# Editing a nanobody against a Sphingomonas endonuclease domain

The target was an endonuclease domain-containing protein from Sphingomonas, possibly just one domain of it. The binder, a nanobody, was modelled against a site formed by a helix and a neighbouring strand.

Target sequence: MRRAMTEPENRLWLALRGRRLNGVKFARQVVVGPYIVDFCARTPRLAIEVDGDTHTDQSRDDRRTSALARMGYRVIRFANSDIMTNIDGVLHDIGVALAATPHPTLSPPGRGLSDDRP

Starting nanobody: QVQLVESGGGLVQAGGSLRLSCAASGFTSDVGSLHWYRQAPGKEREWVAAISLNGPFTHYADSVKGRFTISRDNAKNTVYLQMNSLKPEDTAVYYCNVRLFGRSGVLENYWGQGTQVTVSA

In silico complex, binder last:
């Protein structure tokens, strides 16, 4: 687990925690394969990454995104400035991504896999 | 080929109305959102409103809530921003932005060139 959240990360976490966005459970600093993902929903599989405004390594981002996708995660990224100044647009996009991402327990009818609500 | 074409900007007196259009086509995925942003001289680009490309989700910045309405005409591949009760503070270049959330995890982010809205006192 990372030792501390940045201010943008904390602001986004306060909007996501406690199932506040569409009743979906998010966790922070989640290990997925070799990566630590800033925010993650397991059901549906959505990985959210918060990037600094000076981020410059596009090829590393592409490899990371592809690897997470192979593990079944849709990846969505936001700049720090988007979160600090435009959080409602960020939450809109997360909501759309959640609605479009297949839920692991929403397999074809008759499967019986549980959606683990508390 | 993705194409975003904004139109509908212009000069209007305070209290007036304008409707911006973003004709948005060429997407291979309909999972995503269309956003309106605006940028006034000397200020940061500011988010205004968003609509899902597929589905019923709309959201607005507090500064425009109740005055602006975002809507979509799928037959024309066009999103509209109806701007009512305009104020001088709404003066800005308005940008259409499409974000797509591909199933493979590929993220796509497209911007239009912007349309000027000027609201005179």
């Amino acid at each position: 687990m990372r030792r501390a959240m940045t201010e943008p990360e904390n602001r986004l976490w306060l909007a996501l925690r406690g199932r506040r966005l569409n009743g979906v459970k998010f966790a922070r600093q989640v290990v997925v394969g070799p990566y630590i993902v800033d925010f993650c929903a397991r059901t549906p599989r959505l990985a959210i990454e918060v990037d600094g405004d000076t981020h410059t390594d596009q090829s590393r981002d592409d490899r990371r995104t592809s690897a997470l996708a192979r593990m079944g995660y849709r990846v969505i990224r936001f700049a720090n400035s988007d979160i600090m100044t435009n959080i409602d647009g960020v939450l809109h996009d997360i909501g759309v991504a959640l609605a479009a991402t297949p839920h692991p327990t929403l397999s074809p009818p008759g499967r019986g896999l549980s959606d683990d609500r508390p | 080929q993705v194409q975003l074409v904004e139109s509908g900007g212009g000069l209007v007196q305070a209290g007036g109305s304008l409707r911006l259009s973003c004709a948005a086509s060429g997407f291979t995925s309909d999972v995503g959102s269309l956003h309106w942003y605006r940028q006034a001289p000397g200020k940061e680009r500011e988010w205004v409103a968003a609509i899902s490309l597929n589905g019923p989700f709309t959201h607005y910045a507090d500064s425009v809530k109740g005055r602006f309405t975002i809507s979509r005409d799928n037959a024309k591949n066009t999103v509209y921003l109806q701007m009512n009760s305009l104020k001088p503070e709404d003066t800005a270049v308005y940008y259409c932005n499409v974000r797509l959330f591909g199933r493979s995890g590929v993220l796509e982010n497209y911007w239009g060139q912007g349309t000027q809205v000027t609201v005179s006192a």

All structures and effects on binding were predicted by a model, not measured. Numbering runs sequentially along each chain rather than following an antibody scheme. Edits always refer to the binder, and each mutant was built on and compared with the current lead, the best design up to that point.

## CDR2 and the target's helix

The first edit, Ala50→Ser, changed a CDR2 residue that rested against the target's His92. It brought a large predicted loss, and the starting design stayed in place. The mutant had no reliable docked position. A hydroxyl may have been costly here because it needs a hydrogen-bond partner when buried.

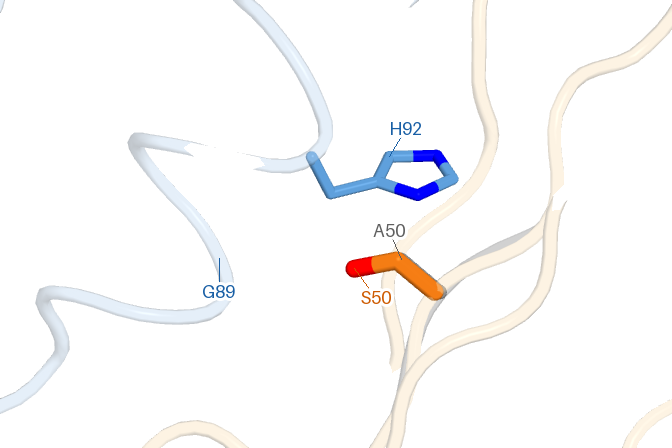
Ala50→Ser laid onto the earlier pose near the target's Gly89 and His92, with the old side chain gray, the new one orange and target residues blue. These views use one predicted model apiece and draw its polar contacts as dashes; the description keeps to bonds found in a majority of the models.

The next mutant combined His59→Pro + Gly102→Leu + Leu107→Val. In CDR2, His59 had hydrogen-bonded to and packed against the target's His92. In CDR3, the Gly102 backbone had bonded to the target's Arg74, while Leu107 lay on its Val75, Ile76 and Arg77. Predicted binding was reduced, so the set was dropped. In a shifted pose, Val107 made a backbone hydrogen bond with the target's Arg77 and touched its Phe78, but Pro59 only grazed the target and Leu102 had no lasting contact. Lost hydrogen bonds may have contributed, though no single edit could be blamed.

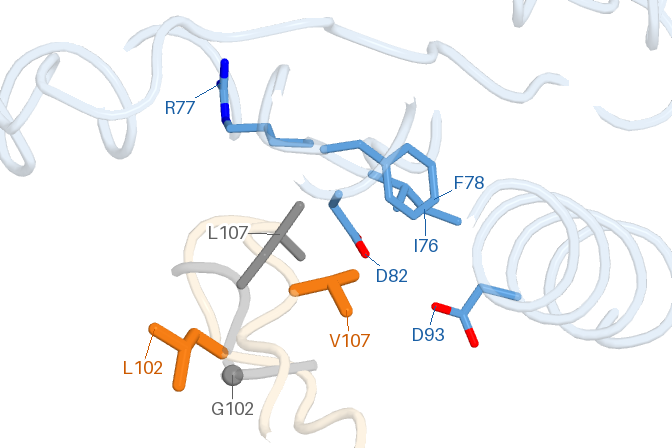
Leu107→Val and Gly102→Leu with the target's Ile76, Arg77 and Phe78, the old binder laid onto the new pose.

## CDR3 and the rim of the site

Ser104→Ala + Val106→Pro + Asn109→Ser altered three CDR3 residues. Ser104 had brushed the target's Ala69 and Val106 its Thr65, while Asn109 had no regular partner. Computed binding went up, and this mutant became the current lead. Contacts remained faint, with Ala104 near the target's Ser66 and Ala69, Pro106 near its Gln58 and Asp62, and Ser109 still free. They did not explain the gain. Proline restricts the backbone and might have helped shape the loop, but the three edits shared the credit.

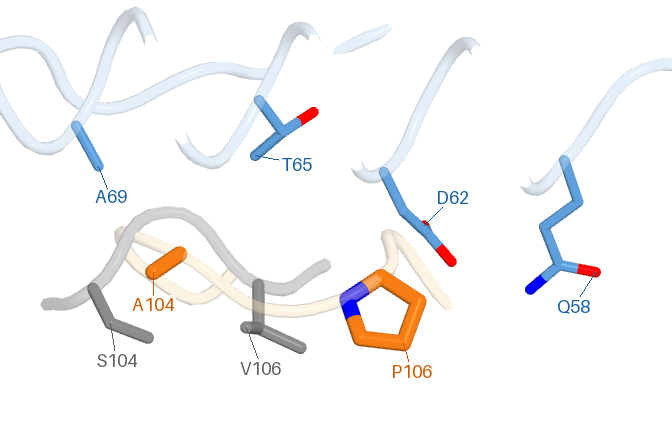
Ser104→Ala and Val106→Pro beside the target's Gln58, Asp62, Thr65 and Ala69.

His59→Ser + Arg103→Tyr replaced the histidine bonded to the target's His92 and a CDR3 arginine lying close to the target's similarly charged Arg74. Predicted binding was essentially unchanged, and neither edit was kept. Ser59 preserved both the hydrogen bond and the packing with that target histidine, while Tyr103 settled against the target's Tyr73 and Arg74. Removing an apparent charge repulsion thus brought no net benefit in this pair.

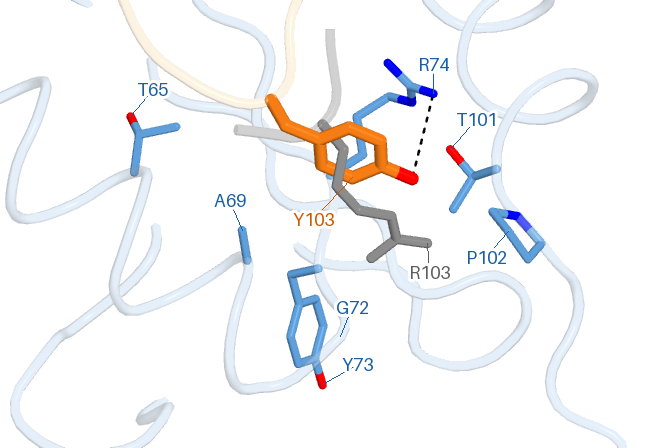
Arg103→Tyr near the target's Ala69, Tyr73 and Arg74.

His59→Pro was then made alone, again at the residue hydrogen-bonded to the target's His92. The modelled interaction got much weaker, and the edit was discarded. Pro59 still packed there but could not make the bond. The pose shifted, and the binder's Ser33 also lost its bond to the target's His92. Since serine had been tolerated at 59, this pose seemed to depend on a polar partner, or on a backbone free of proline's constraint, more than on histidine itself.

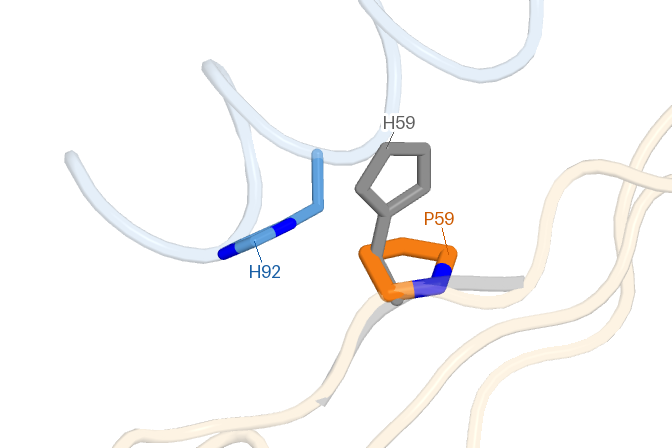
His59→Pro at the target's His92, the old binder laid onto the new pose.

Asp30→Ser + Arg103→Ser changed a CDR1 residue with no consistent contact and the arginine near the target's Arg74. Computed binding stayed about level, leaving the current lead in place. Ser30 remained unengaged, and Ser103 only skimmed that target arginine. Position 103 had now accepted both a large aromatic and a small polar side chain, suggesting that it mattered little in this pose.

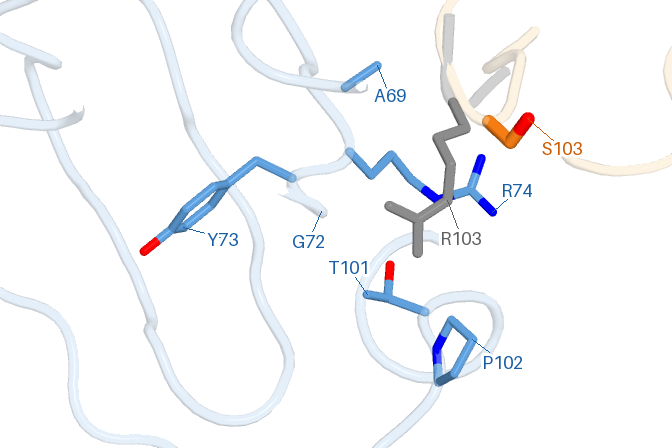
Arg103→Ser near the target's Tyr73 and Arg74.

## CDR3 along the target's strand

Leu107→Val, by itself, shortened the side chain lying on the target's Val75, Ile76 and Arg77. It gave a predicted gain and joined the current lead. Val107 packed against the target's Phe78 and formed a backbone-to-backbone hydrogen bond with its Arg77. The binder's Gly105 added similar bonds to the target's Val75 and Arg77, and framework Tyr37 bonded to its Asn86, although the binder's Trp47 and Arg99 each gave up a bond. Valine branches close to the backbone and favors an extended conformation, which probably helped CDR3 pair with the strand.

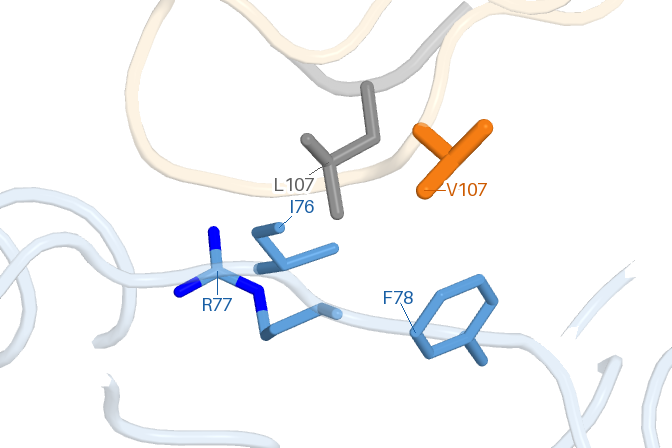
Leu107→Val against the target's Ile76, Arg77 and Phe78, the old binder laid onto the new pose.

## Around the target's Asp93 and Val96

Arg99→Ile replaced a CDR3 arginine that formed salt bridges with the target's Asp82 and Asp93. The edit was computed to be strongly unfavorable and was set aside. No dependable pose emerged. A hydrophobic side chain cannot offset two carboxylates, so the missing charge was a likely cause.

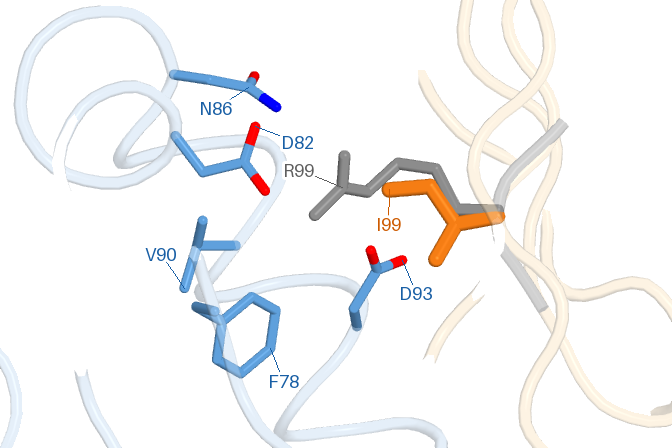
Arg99→Ile laid onto the earlier pose, near the target's Phe78, Asp82 and Asp93.

In CDR1, His35→Phe changed a residue that packed on the target's Gly89 and His92 and hydrogen-bonded to its Asp93. Predicted binding fell sharply, so histidine stayed. The model could not place this mutant with confidence. Phenylalanine keeps an aromatic ring but is larger and has no ring nitrogen for hydrogen bonding, so it may have crowded the helix and deprived the aspartate of a partner.

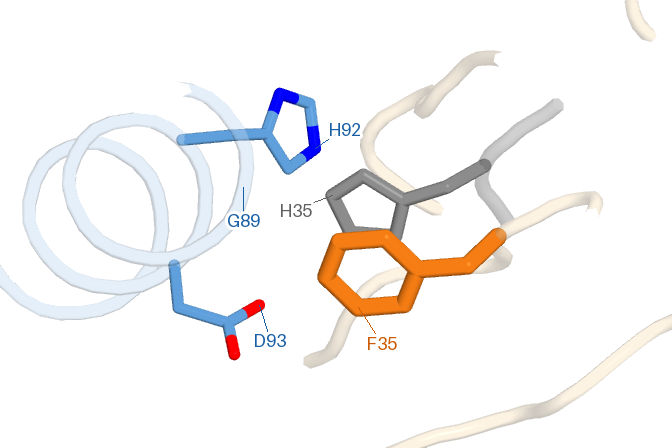
His35→Phe with the target's Gly89, His92 and Asp93.

Arg99→Gly removed the side chain that bridged the target's Asp82 and Asp93. A large predicted loss followed, and the arginine was retained. Gly99 made no steady contact, and the backbone bonds from the binder's Gly102 and Gly105 to the target disappeared too. With both a bulky and a minimal replacement faring badly, the arginine's charge and reach appeared to anchor the loop.

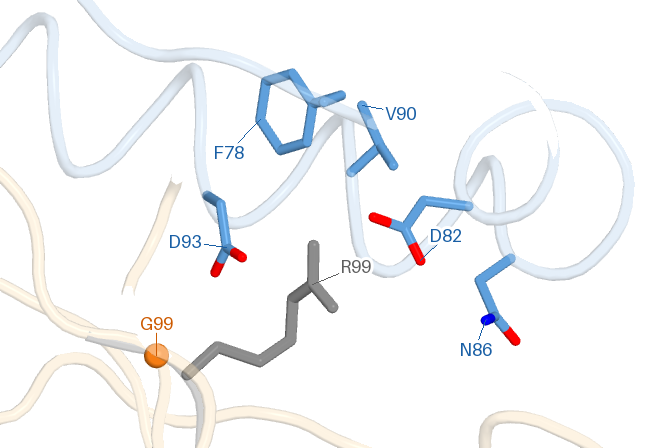
Arg99→Gly near the target's Asp82, Val90 and Asp93.

Ser52→Lys lengthened a small CDR2 residue that sat against the target's Val96. The modelled interaction got weaker, and the edit was not adopted. Lys52 still touched that valine, but the binder's Phe57 moved from the target's Ala99 to its His92 and Gly95, and two CDR3 contacts were lost. A long, charged side chain probably fitted poorly against this hydrophobic spot.

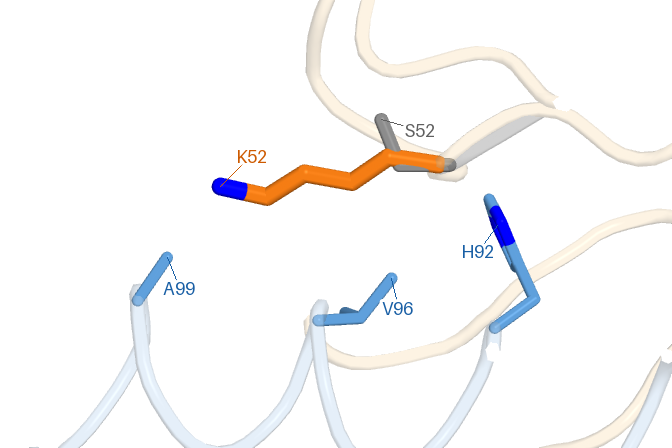
Ser52→Lys beside the target's His92, Val96 and Ala99.

## CDR2 and CDR3 on either side of the helix

His59→Pro + Gly102→Leu changed two residues that made hydrogen bonds, His59 to the target's His92 and Gly102, through its backbone, to the target's Arg74. Predicted binding improved, and the pair was carried into the current lead. The new side chains did little directly, as Pro59 grazed the target's His92 and Leu102 its Arg77 and Leu113. The pose shifted, however, bringing the binder's Tyr37 into a bond with the backbone of the target's Gly89, Trp47 onto the target's His92, and Phe57 onto its Gly95, while some older contacts lapsed.

The gain plausibly came from this reseating. The same pair plus Leu107→Val had reduced predicted binding in the starting design, so its value evidently depended on the edits at 104, 106 and 109, singly or together.

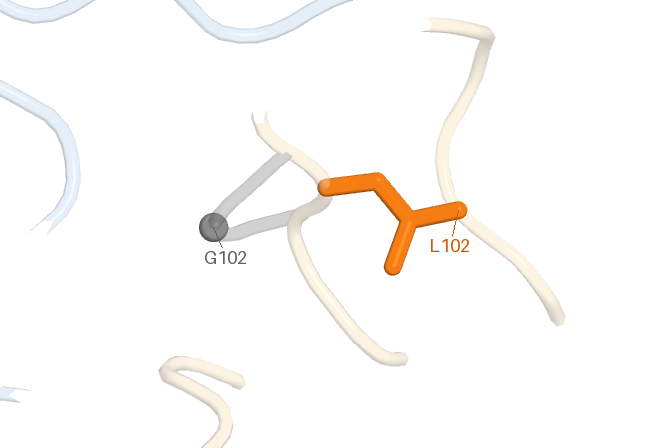
Gly102→Leu with the old binder laid onto the new pose, where no target residue is close enough to be drawn.

## CDR3 and its neighbours

Arg103→Lys changed a residue that now formed a salt bridge with the target's Asp62, hydrogen-bonded to its Asp62, Thr65, Ser66 and Arg77, and packed on its Asp116. The result was computed to be roughly neutral, and arginine was kept. Lys103 lost the salt bridge but packed on the target's Asp62 and Thr65, preserving the backbone bonds to its Thr65 and Arg77 and the bond to its Ser66. The salt bridge therefore seemed dispensable.

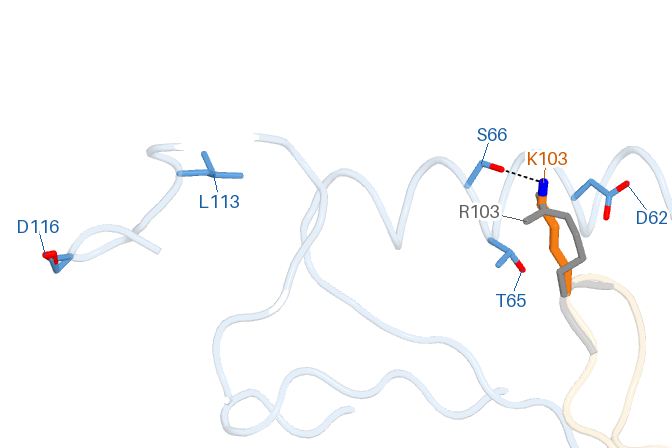
Arg103→Lys among the target's Asp62, Thr65, Ser66 and Asp116.

Ser33→Leu + Phe57→Leu + Pro106→Arg touched all three CDRs. Ser33 had bonded to the target's Asp93, Phe57 had covered its Gly95, Val96 and Ala99, and Pro106 had nestled against its Asp51, Arg77, Phe78 and Ala79. Computed binding went down steeply, and all three edits were dropped. Leu33 packed on the target's His92 and Val96, but Leu57 and Arg106 made only glancing contact. The pose moved, and the binder's His35 also lost its bond to the target's Asp93. Any of the edits could have contributed.

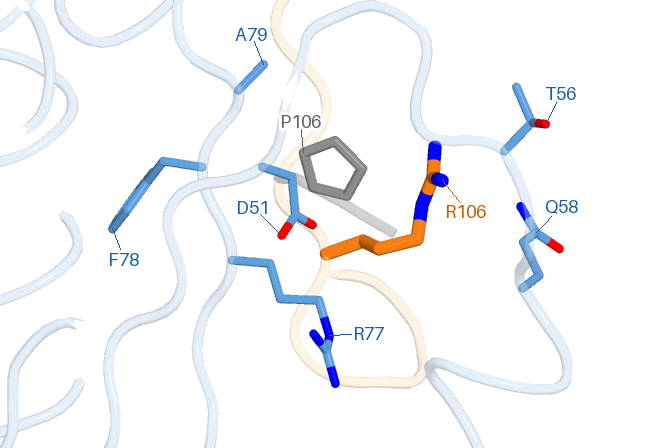
Pro106→Arg near the target's Asp51, Gln58, Arg77 and Phe78.

Pro106→Thr changed only the proline seated against the target's Asp51, Arg77, Phe78 and Ala79. Predicted binding was greatly reduced, so proline remained. Thr106 merely brushed the target's Arg77. The pose shifted, and despite new CDR3 backbone bonds, the binder's His35, Tyr37 and Trp47 all lost packing contacts. As arginine had also failed to fill this spot, proline's compact, rigid ring probably served both to pack and to hold the loop's shape.

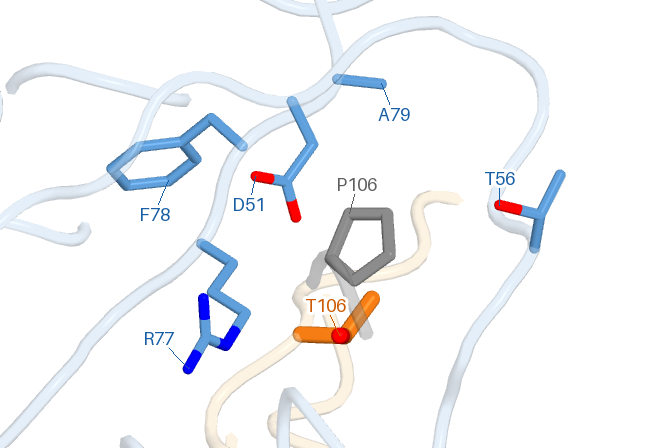
Pro106→Thr near the target's Asp51, Arg77, Phe78 and Ala79.

Gly32→Ile + Phe101→Tyr enlarged a CDR1 residue that just reached the target's Val96 and a CDR3 ring packed on its Ile76, Asp93 and Val96. This produced a predicted loss, and the current lead stood. Ile32 took up contacts with the target's Asp93 and Val96, while Tyr101 kept the contact with its Ile76 and bonded to its Val75 backbone. The pose shifted, breaking the bond from the binder's His35 to the target's Asp93. Added bulk may have displaced the binder, but the two edits were not separated.

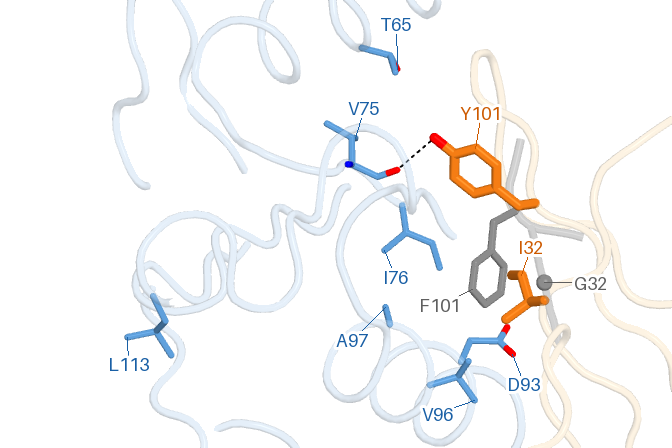
Phe101→Tyr and Gly32→Ile around the target's Val75, Ile76, Asp93 and Val96.

## The assembled interface

The best design carried His59→Pro + Gly102→Leu + Ser104→Ala + Val106→Pro + Leu107→Val + Asn109→Ser. Its interface was modelled with confidence, and its predicted binding was far better than that of the starting nanobody.

Final sequence: QVQLVESGGGLVQAGGSLRLSCAASGFTSDVGSLHWYRQAPGKEREWVAAISLNGPFTPYADSVKGRFTISRDNAKNTVYLQMNSLKPEDTAVYYCNVRLFLRAGPVESYWGQGTQVTVSA

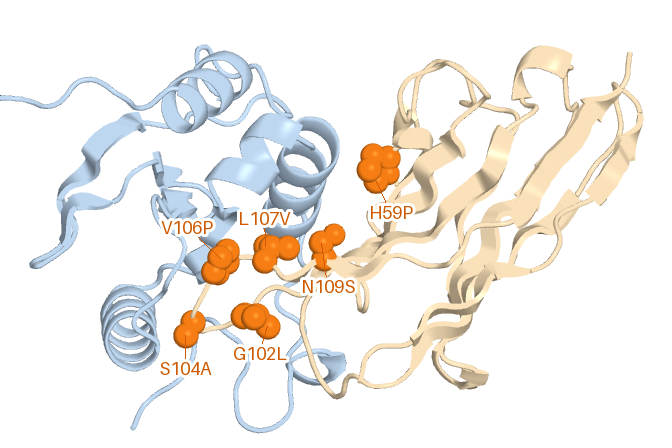
The whole final complex, with the target pale blue, the binder pale orange and the side chains that differ from the start as orange spheres.

## What the predictions favored

At the target's helix, the predictions favored polar partners for Asp93. The binder's Arg99 supplied a long, positive side chain that also reached the target's Asp82, and His35 supplied a hydrogen-bonding ring, supported by Ser33. Along the target's strand, they favored a rigid Pro106 and a branched Val107, packing near the target's Phe78 with backbone pairing to its Arg77. The binder's Phe57 and Phe101 covered the hydrophobic surface around the target's Val96, and Tyr37 and Trp47 added framework contacts, though none of these four was tested alone.

Binder position 103 tolerated varied side chains, whereas proline at 59 was favored only with the accompanying CDR3 edits. The predictions argued against removing the charge at 99, putting phenylalanine at 35, replacing Pro106, or placing a hydroxyl at 50 or a long, charged side chain at 52.